A binder for this site on the UpxY family transcription antiterminator from Bacteroidales had to cover aromatic and other nonpolar side chains on a helical surface while accommodating the charged and polar groups around them. Burying the first kind sheds water favorably, whereas burying the second is costly unless a partner takes the water's place.

Target sequence: MLYYKSNVWFAARVRHNQEKSIKRKLEQLGVENYIPFRKEIRKRKDRTVEVWAPVIPNIVFIYTDFYTGMSIANDYGISITYLKSIDGKGLLVVPQKQMDSFKLICESNVDYTLSETFEKGDHVLVVDGCLKGIEGELIRADKKNCRMLVKLDGIATFKLVVDADMLSKTAN

The starting design was a 63-residue minibinder with three helices: QMTKYSDEELLELFRKYGIRYLRTRDEEAKRIADEALEELQVRDLDKEIWKGLKEIIKEVSKQ

Predicted starting complex, target first:
């Protein structure tokens, strides 16, 4: 119904390399946000360097109400553009379960890759291990390992490899 | 309660109390604005809602 009555997770686009600056400004305003970074090894000329890079480039997650969220987008020094819902009638709201899964993935040491083009398959729950509680869709099932998708609808899809014995098929 | 108001009256309530909420953080103003917004959504006035929101934010930015 009226999805905007409470604080919800919005997703906003930011300019390249502006993620850290935007995070600082949101924190100065007391606005809850999530912008995960991870270490990347990059080659420069004849050496390698470690850099901290955003897990999802050019995207910031903001936990706020509708009025405050739109006021932030219009405010001095905060250059963000909220992503729209799939039907185009409102703002994209990231479901809390998807934010919880996303945070757990980003805070773990598991290998993952990002992809933007996926369809739904079998819905599964991780029932054991460090990723316990994450739900997703299977795209490949081996005897030992399963490949599953965890979605941020309209934003990104994570591909994970999880031991098959850690998975349980969920009722639809 | 909001069903008794015309579309134009709802848009004015939304504007008036949305501005008050952003200026003063009065939670009662937010409740009134949310009630008007909910009824406007039921009436499929999405374009008018977005226009009204832009006006709210523009007004608050002035002073």
């Amino acid at each position: 119904m009226l999805y905007y009555k409470s604080n919800v997770w919005f997703a906003a686009r930011v300019r390249h390399n502006q993620e850290k600056s935007i995070k600082r400004k949101l924190e100065q305003l007391g606005v809850e946000n999530y912008i995960p970074f991870r270490k990347e090894i990059r080659k420069r000329k004849d050496r390698t360097v470690e850099v901290w890079a955003p897990v999802i480039p050019n995207i910031v997650f903001i936990y706020t109400d509708f009025y405050t969220g739109m006021s932030i987008a219009n405010d001095y020094g905060i250059s963000i553009t909220y992503l729209k819902s799939i039907d185009g009638k409102g703002l994209l709201v990231v479901p809390q379960k998807q934010m919880d899964s996303f945070k757990l993935i980003c805070e773990s040491n598991v290998d993952y890759t990002l992809s933007e083009t996926f369809e739904k398959g079998d819905h599964v729950l991780v029932v054991d291990g460090c990723l316990k509680g994450i739900e997703g869709e299977l795209i490949r099932a081996d005897k030992k390992n399963c490949r599953m998708l965890v979605k941020l609808d309209g934003i990104a899809t994570f591909k994970l490899v999880v031991d098959a014995d850690m998975l349980s098929k969920t009722a639809n | 309660q909001m069903t008794k108001y015309s579309d134009e009256e709802l848009l004015e309530l939304f504007r008036k109390y949305g501005i008050r909420y952003l200026r003063t953080r009065d939670e009662e103003a937010k409740r009134i604005a949310d009630e008007a917004l909910e009824e406007l959504q039921v009436r499929d006035l999405d374009k008018e809602i977005w226009k009204g929101l832009k006006e709210i934010i523009k007004e608050v930015s002035k002073q």

All structures and binding effects described here were computed, not measured.

In the starting model, binder F14, Y21, L22, K30, A33 and D34 gathered around target Y67. Binder L37, W50, L53 and I57 covered the neighboring patch formed by target F66 and M70, and binder Q41 reached the target's N-terminal loop. Each step made one or more replacements in the parent, meaning the best binder up to that point, and was judged against it.

The first step was L53→N, in helix 3, where the leucine had rested against target F66 and M70. Predicted affinity decreased, and the replacement was dropped. The variant could not be placed on the target with confidence. Asparagine is close to leucine in size, but its amide probably found no hydrogen-bonding partner on this nonpolar patch.

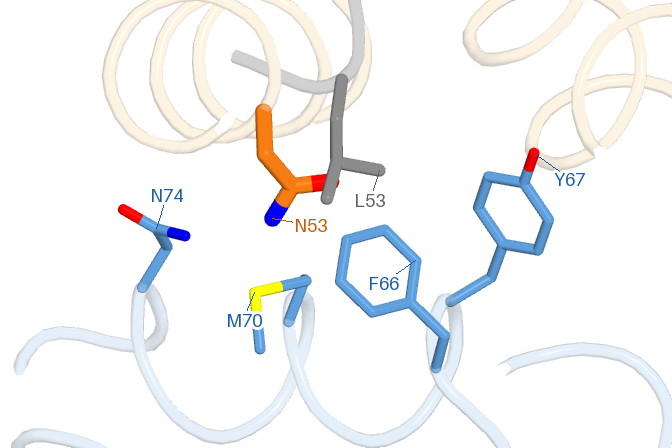
L53→N near target F66, Y67, M70 and N74, with the old side chain in gray, the new one in orange and target residues in blue. Only one of the repeated predictions is pictured each time, with dashes for its possible hydrogen bonds; a bond that most other predictions lack is treated as absent in the text.

D46→Y replaced a helix 3 aspartate that only grazed target K89. The result was a large predicted gain, and Y46 became part of the parent. The tyrosine lay against K89. A lysine has a long hydrocarbon stem beneath its charge, and a broad ring probably covered it better than a short carboxylate could.

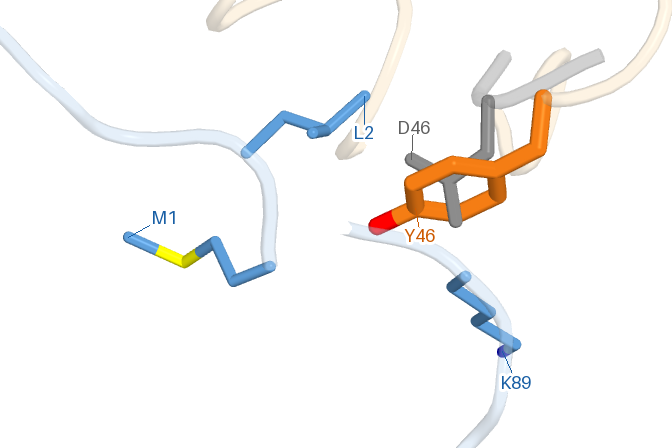
D46→Y with target M1, L2 and K89.

Farther along helix 3, S61→R changed a serine that had made only glancing contact with target N74 and D75. This variant was predicted to bind better and became the parent. The arginine hydrogen-bonded to the backbone of target N74, while binder K30 gained a hydrogen bond to the backbone of target Y4 and binder L37 gained contact with target L2. Longer reach, and a positive charge near the acidic D75, plausibly contributed.

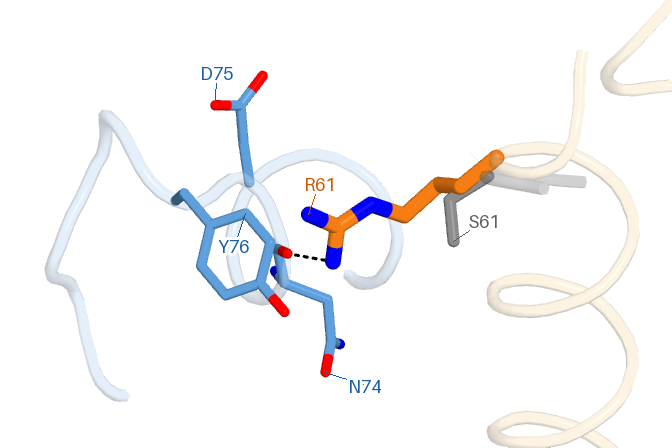
S61→R beside target N74, D75 and Y76.

The next step combined D34→L + L53→F. In helix 2, D34 had hydrogen-bonded to target Y67 and touched target Y3, while L53 lay on target F66 and M70. Predicted affinity was much lower, so neither was kept. No reliable pose emerged. Leucine could not supply the aspartate's side-chain hydrogen bond, and phenylalanine may have crowded the patch, but the two effects could not be separated.

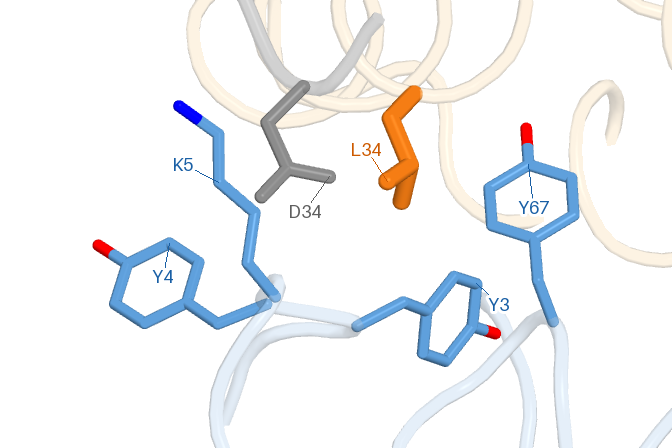
The D34→L replacement with target Y3, Y4, K5 and Y67.

L37→F put a ring in helix 2 where leucine had fitted among target L2, Y3 and F66. It was expected to hurt binding badly and was discarded. The model found no convincing arrangement for the complex. Since both side chains are nonpolar, the likely trouble was the ring's greater bulk and flat shape.

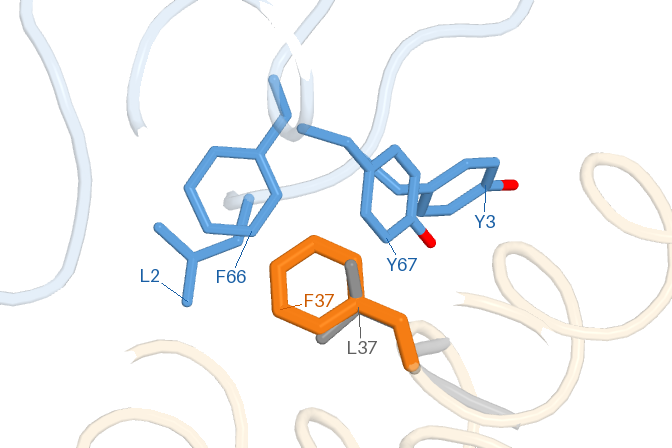
L37→F, laid onto the parent's pose, with target L2, Y3, F66 and Y67.

In helix 1, F14→A cut back a phenylalanine that had leaned on target Y67. A large predicted loss followed, and F14 stayed. The variant's position on the target was uncertain. A methyl group probably left Y67 poorly enclosed, and it may also have weakened the packing between the binder's own helices.

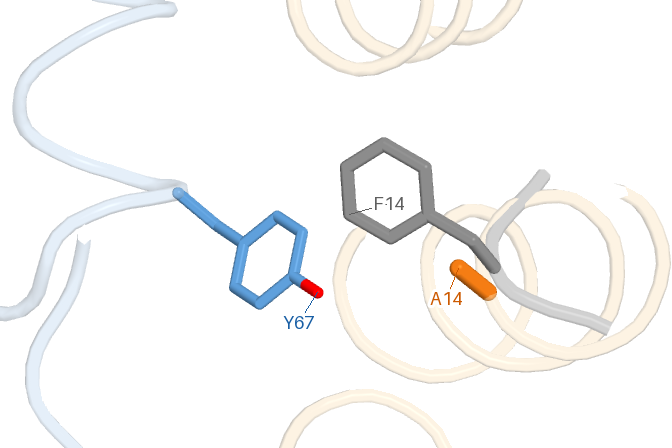
F14→A next to target Y67.

R61→D reversed the charge of the residue that hydrogen-bonded to the backbone of target N74. Predicted affinity decreased, and the parent kept its arginine. The aspartate scarcely reached N74, although binder K30 picked up a hydrogen bond to the backbone of target K5. A short, negative side chain cannot donate the arginine's hydrogen bond and may have been repelled by target D75.

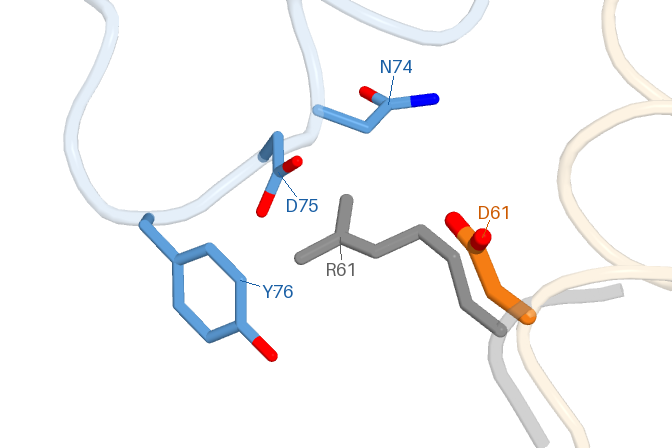
R61→D with target N74, D75 and Y76.

With L37→Y, a different aromatic residue replaced the leucine that contacted target L2, Y3 and F66. The variant was predicted to bind far worse and was set aside. As with phenylalanine, no trustworthy pose was obtained. The two results together suggested that the space suited a branched aliphatic side chain and had no room for a ring, with or without a hydroxyl.

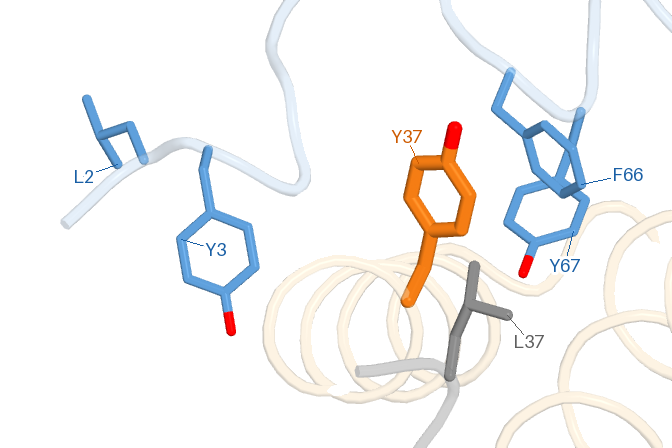
L37→Y among target L2, Y3, F66 and Y67.

R25→L changed the loop between helices 1 and 2, where the arginine had hydrogen-bonded to target T68. Predicted affinity was lower, and the replacement was not adopted. The binder took up a different pose, in which the leucine had no persistent contact with the target. The arginine's long, polar side chain may have helped set the binder's orientation.

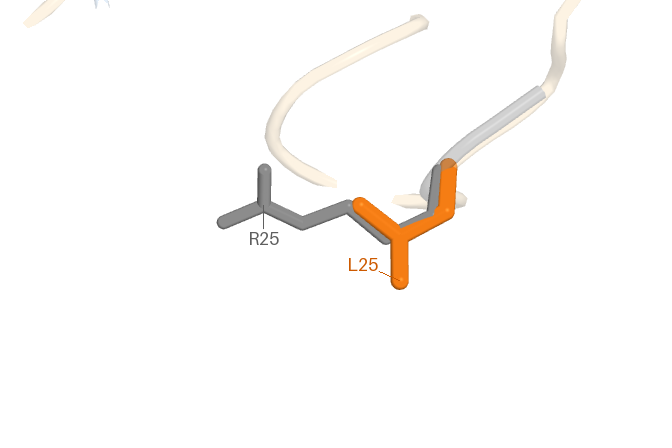
R25→L, with the parent laid onto the new pose and no target residue near enough to draw.

Q41→V replaced a helix 2 glutamine that lay against target M1 and L2 and hydrogen-bonded to the backbone of L2. Predicted affinity fell sharply, leaving the parent in place. The valine made no lasting contact, the pose shifted, and binder L37 and Y46 lost target L2 while binder E38 lost target Y3. Valine branches close to the backbone and suits helices poorly, so this wider disturbance may have mattered more than the glutamine's own contacts.

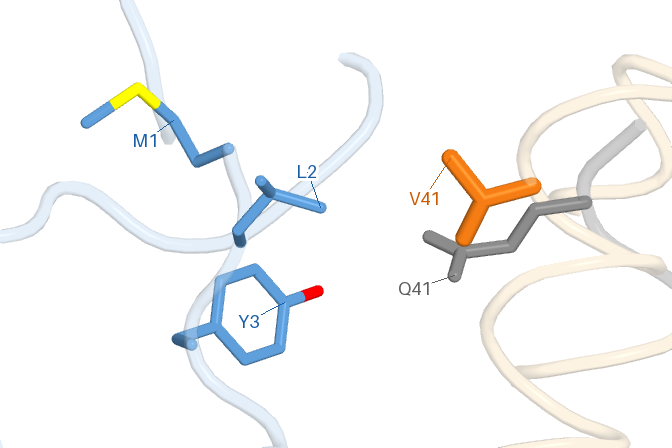
Q41→V by target M1, L2 and Y3.

L22→K introduced a charge in helix 1, where leucine had rested on target Y67 and S71. The predicted loss was large, and L22 was retained. The complex no longer had a well-defined pose. Lysine probably covered the tyrosine less snugly and brought an ammonium group to a partly buried spot.

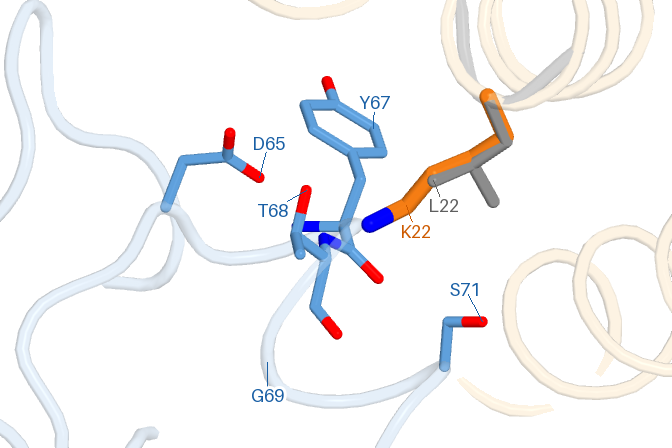
L22→K, laid onto the parent's pose, with target D65, Y67, T68, G69 and S71.

W50→F + L53→M altered neighboring turns of helix 3. The tryptophan had contacted target L2, F66, M70 and L91 and hydrogen-bonded to the backbone of target K89, while the leucine sat on target F66 and M70. Predicted affinity increased, and both replacements were carried forward. F50 lay on target F66, M70, G90 and L91, and M53 reached target Y67 as well as F66 and M70. Binder Y46 also gained target G90, and binder I49 gained target F66. A smaller ring beside a flexible methionine may have let the helix settle more closely, though neither replacement was tested alone.

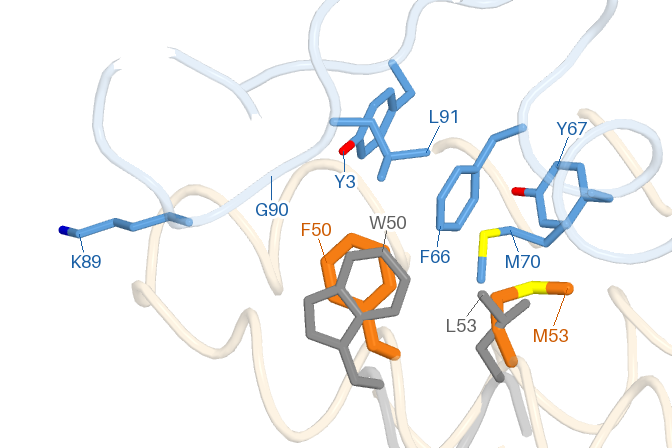
W50→F + L53→M against target Y3, F66, Y67, M70, K89, G90 and L91.

I57→V shortened a helix 3 side chain that touched target M70, S71, N74 and D75. Predicted affinity was essentially unchanged, so the parent kept isoleucine. Valine still met S71 and N74 but no longer M70 or D75, and binder Q41 lost contact with target M1. Those contacts apparently contributed little.

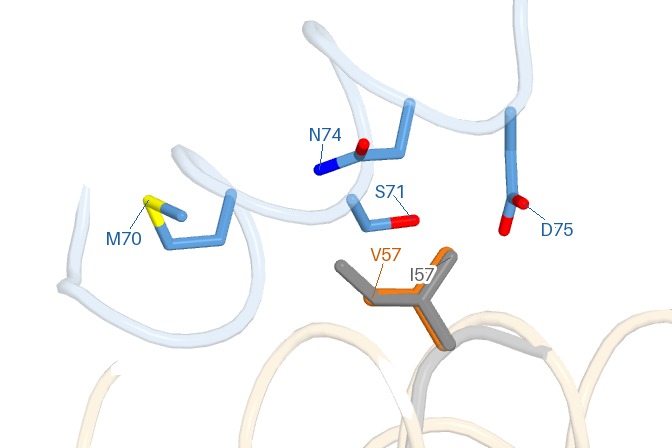
I57→V with target M70, S71, N74 and D75.

R31→K exchanged one basic residue for another at a helix 2 position with no stable target contact. The variant was predicted to bind about as well as the parent and was not carried forward. Lysine also stayed clear of the target, and binder Q41 again lost target M1. Keeping the same charge away from the interface presumably altered little that mattered.

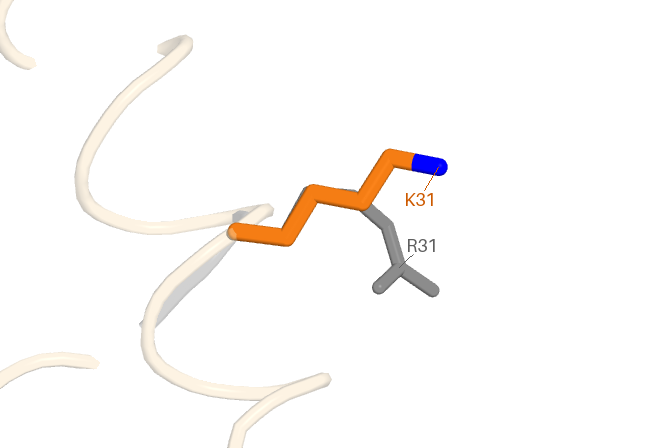
R31→K, with no target residue close enough to be drawn.

Q41→K replaced the glutamine that, in this parent, touched target M1 and L2 and hydrogen-bonded to the backbone of both. There was no appreciable predicted gain or loss, and Q41 stayed. Lysine formed no regular contact with the target, and binder R61 traded its contact and salt bridge with target D75 for packing against target N74. The glutamine's hydrogen bonds thus appeared dispensable. Lysine is long and helix-friendly, which may explain why it was tolerated where valine was not.

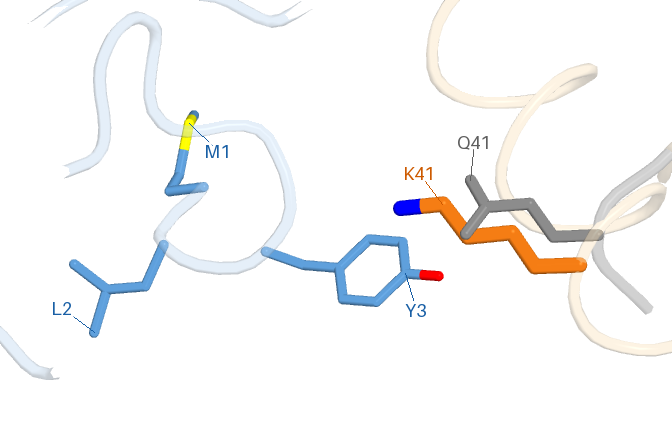
Q41→K near target M1, L2 and Y3.

In Y21→P + R25→Y, the helix 1 tyrosine had hydrogen-bonded to target D65 and lain against target D65 and Y67, while the loop arginine had bonded to target T68. Together the replacements were expected to hurt greatly, and both were rejected. The binder could not be positioned reliably. Proline removed the ring and hydroxyl and may have distorted the helix, but losing the arginine had already been unfavorable, so the blame could not be assigned to either alone.

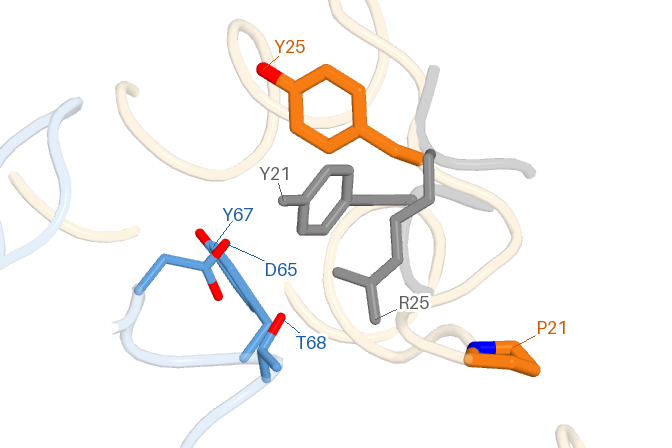
Y21→P + R25→Y, laid onto the parent's pose, with target D65, Y67 and T68.

F50→M put a flexible chain in place of the ring that spanned target F66, M70, G90 and L91. The variant was predicted to bind worse, so F50 remained. Methionine held on to F66 and M70 but lost G90 and L91, and binder Q41 lost target M1. A ring's breadth was probably needed to bridge the target's helix and the adjacent loop.

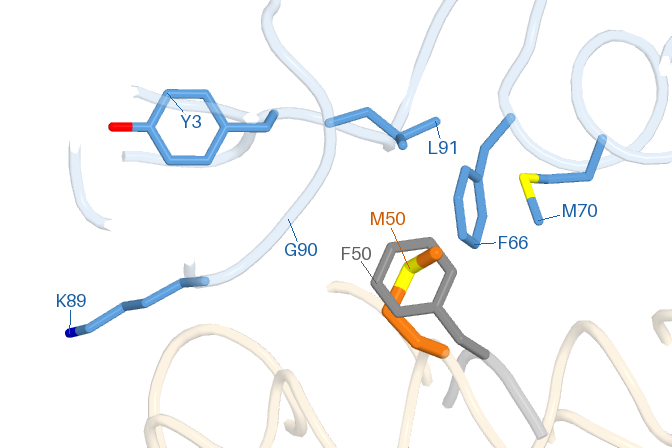
F50→M with target Y3, F66, M70, K89, G90 and L91.

D44→Y + F50→K changed a loop aspartate that touched and formed a salt bridge with target K89, along with the phenylalanine on target F66, M70, G90 and L91. Predicted affinity decreased steeply, and the pair was discarded. No dependable pose was found. Burying a lysine in the nonpolar patch was a likely cost, although the loss of the aspartate's charge pairing could also have contributed.

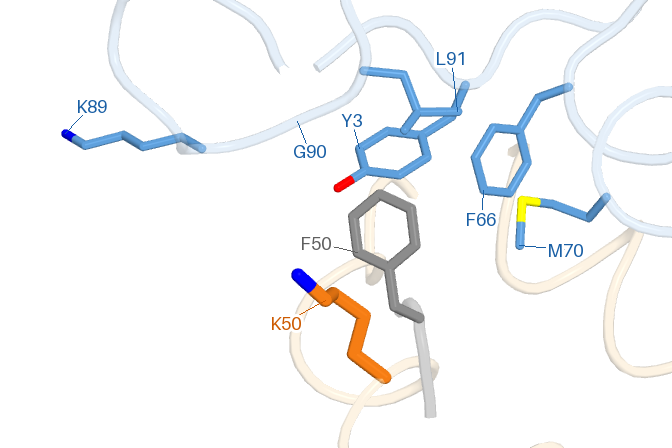
The F50→K replacement with target Y3, F66, M70, K89, G90 and L91.

R25→E placed an acid at the loop position whose arginine hydrogen-bonded to target T68. This brought a large predicted loss, and the parent was unchanged. The binder adopted another pose, with the glutamate making no consistent target contact. Like leucine, glutamate cannot donate the arginine's hydrogen bond, and its negative charge may have been an added burden near target D65.

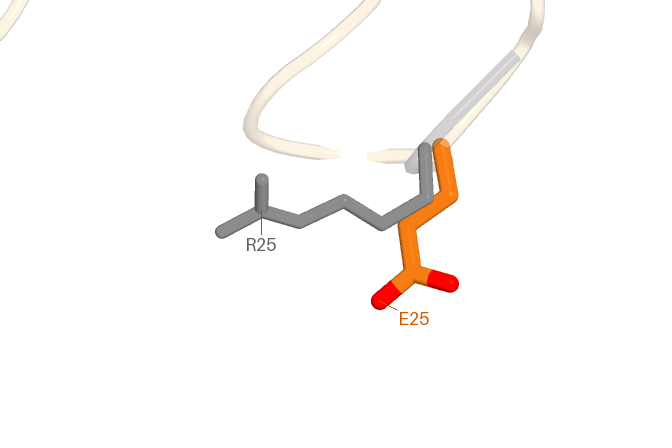
R25→E, with the parent laid onto the new pose and no target residue within drawing range.

The best design overall carried D46→Y + W50→F + L53→M + S61→R, all in helix 3. It had a confidently modelled interface and was predicted to bind far better than the starting design.

Final sequence: QMTKYSDEELLELFRKYGIRYLRTRDEEAKRIADEALEELQVRDLYKEIFKGMKEIIKEVRKQ

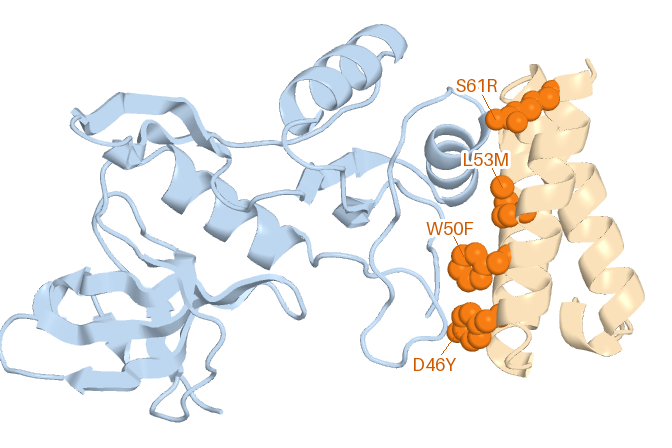
The whole final complex, with the target in pale blue, the binder in pale orange and side chains that differ from the start as orange spheres.

The predictions favored a close nonpolar fit around target F66, Y67 and M70. On the binder, that meant an aromatic ring at 14, leucine at 22 and 37, and phenylalanine at 50 paired with methionine at 53. Tyrosine at 46, covering target K89, gave the largest predicted gain of any single replacement.

Around this core, the predictions favored arginine at binder position 25, facing target T68, and at 61, near target N74 and D75. Binder Y21, D34 and D44 made polar contacts with target D65, Y67 and K89, respectively, and seemed worth keeping, though each was replaced only alongside another residue. There was latitude for lysine at binder positions 31 and 41 and valine at 57. The predictions argued against rings at binder position 37, alanine at 14, valine at 41, acids at 25 or 61, and polar or charged side chains at core positions such as 22 and 53.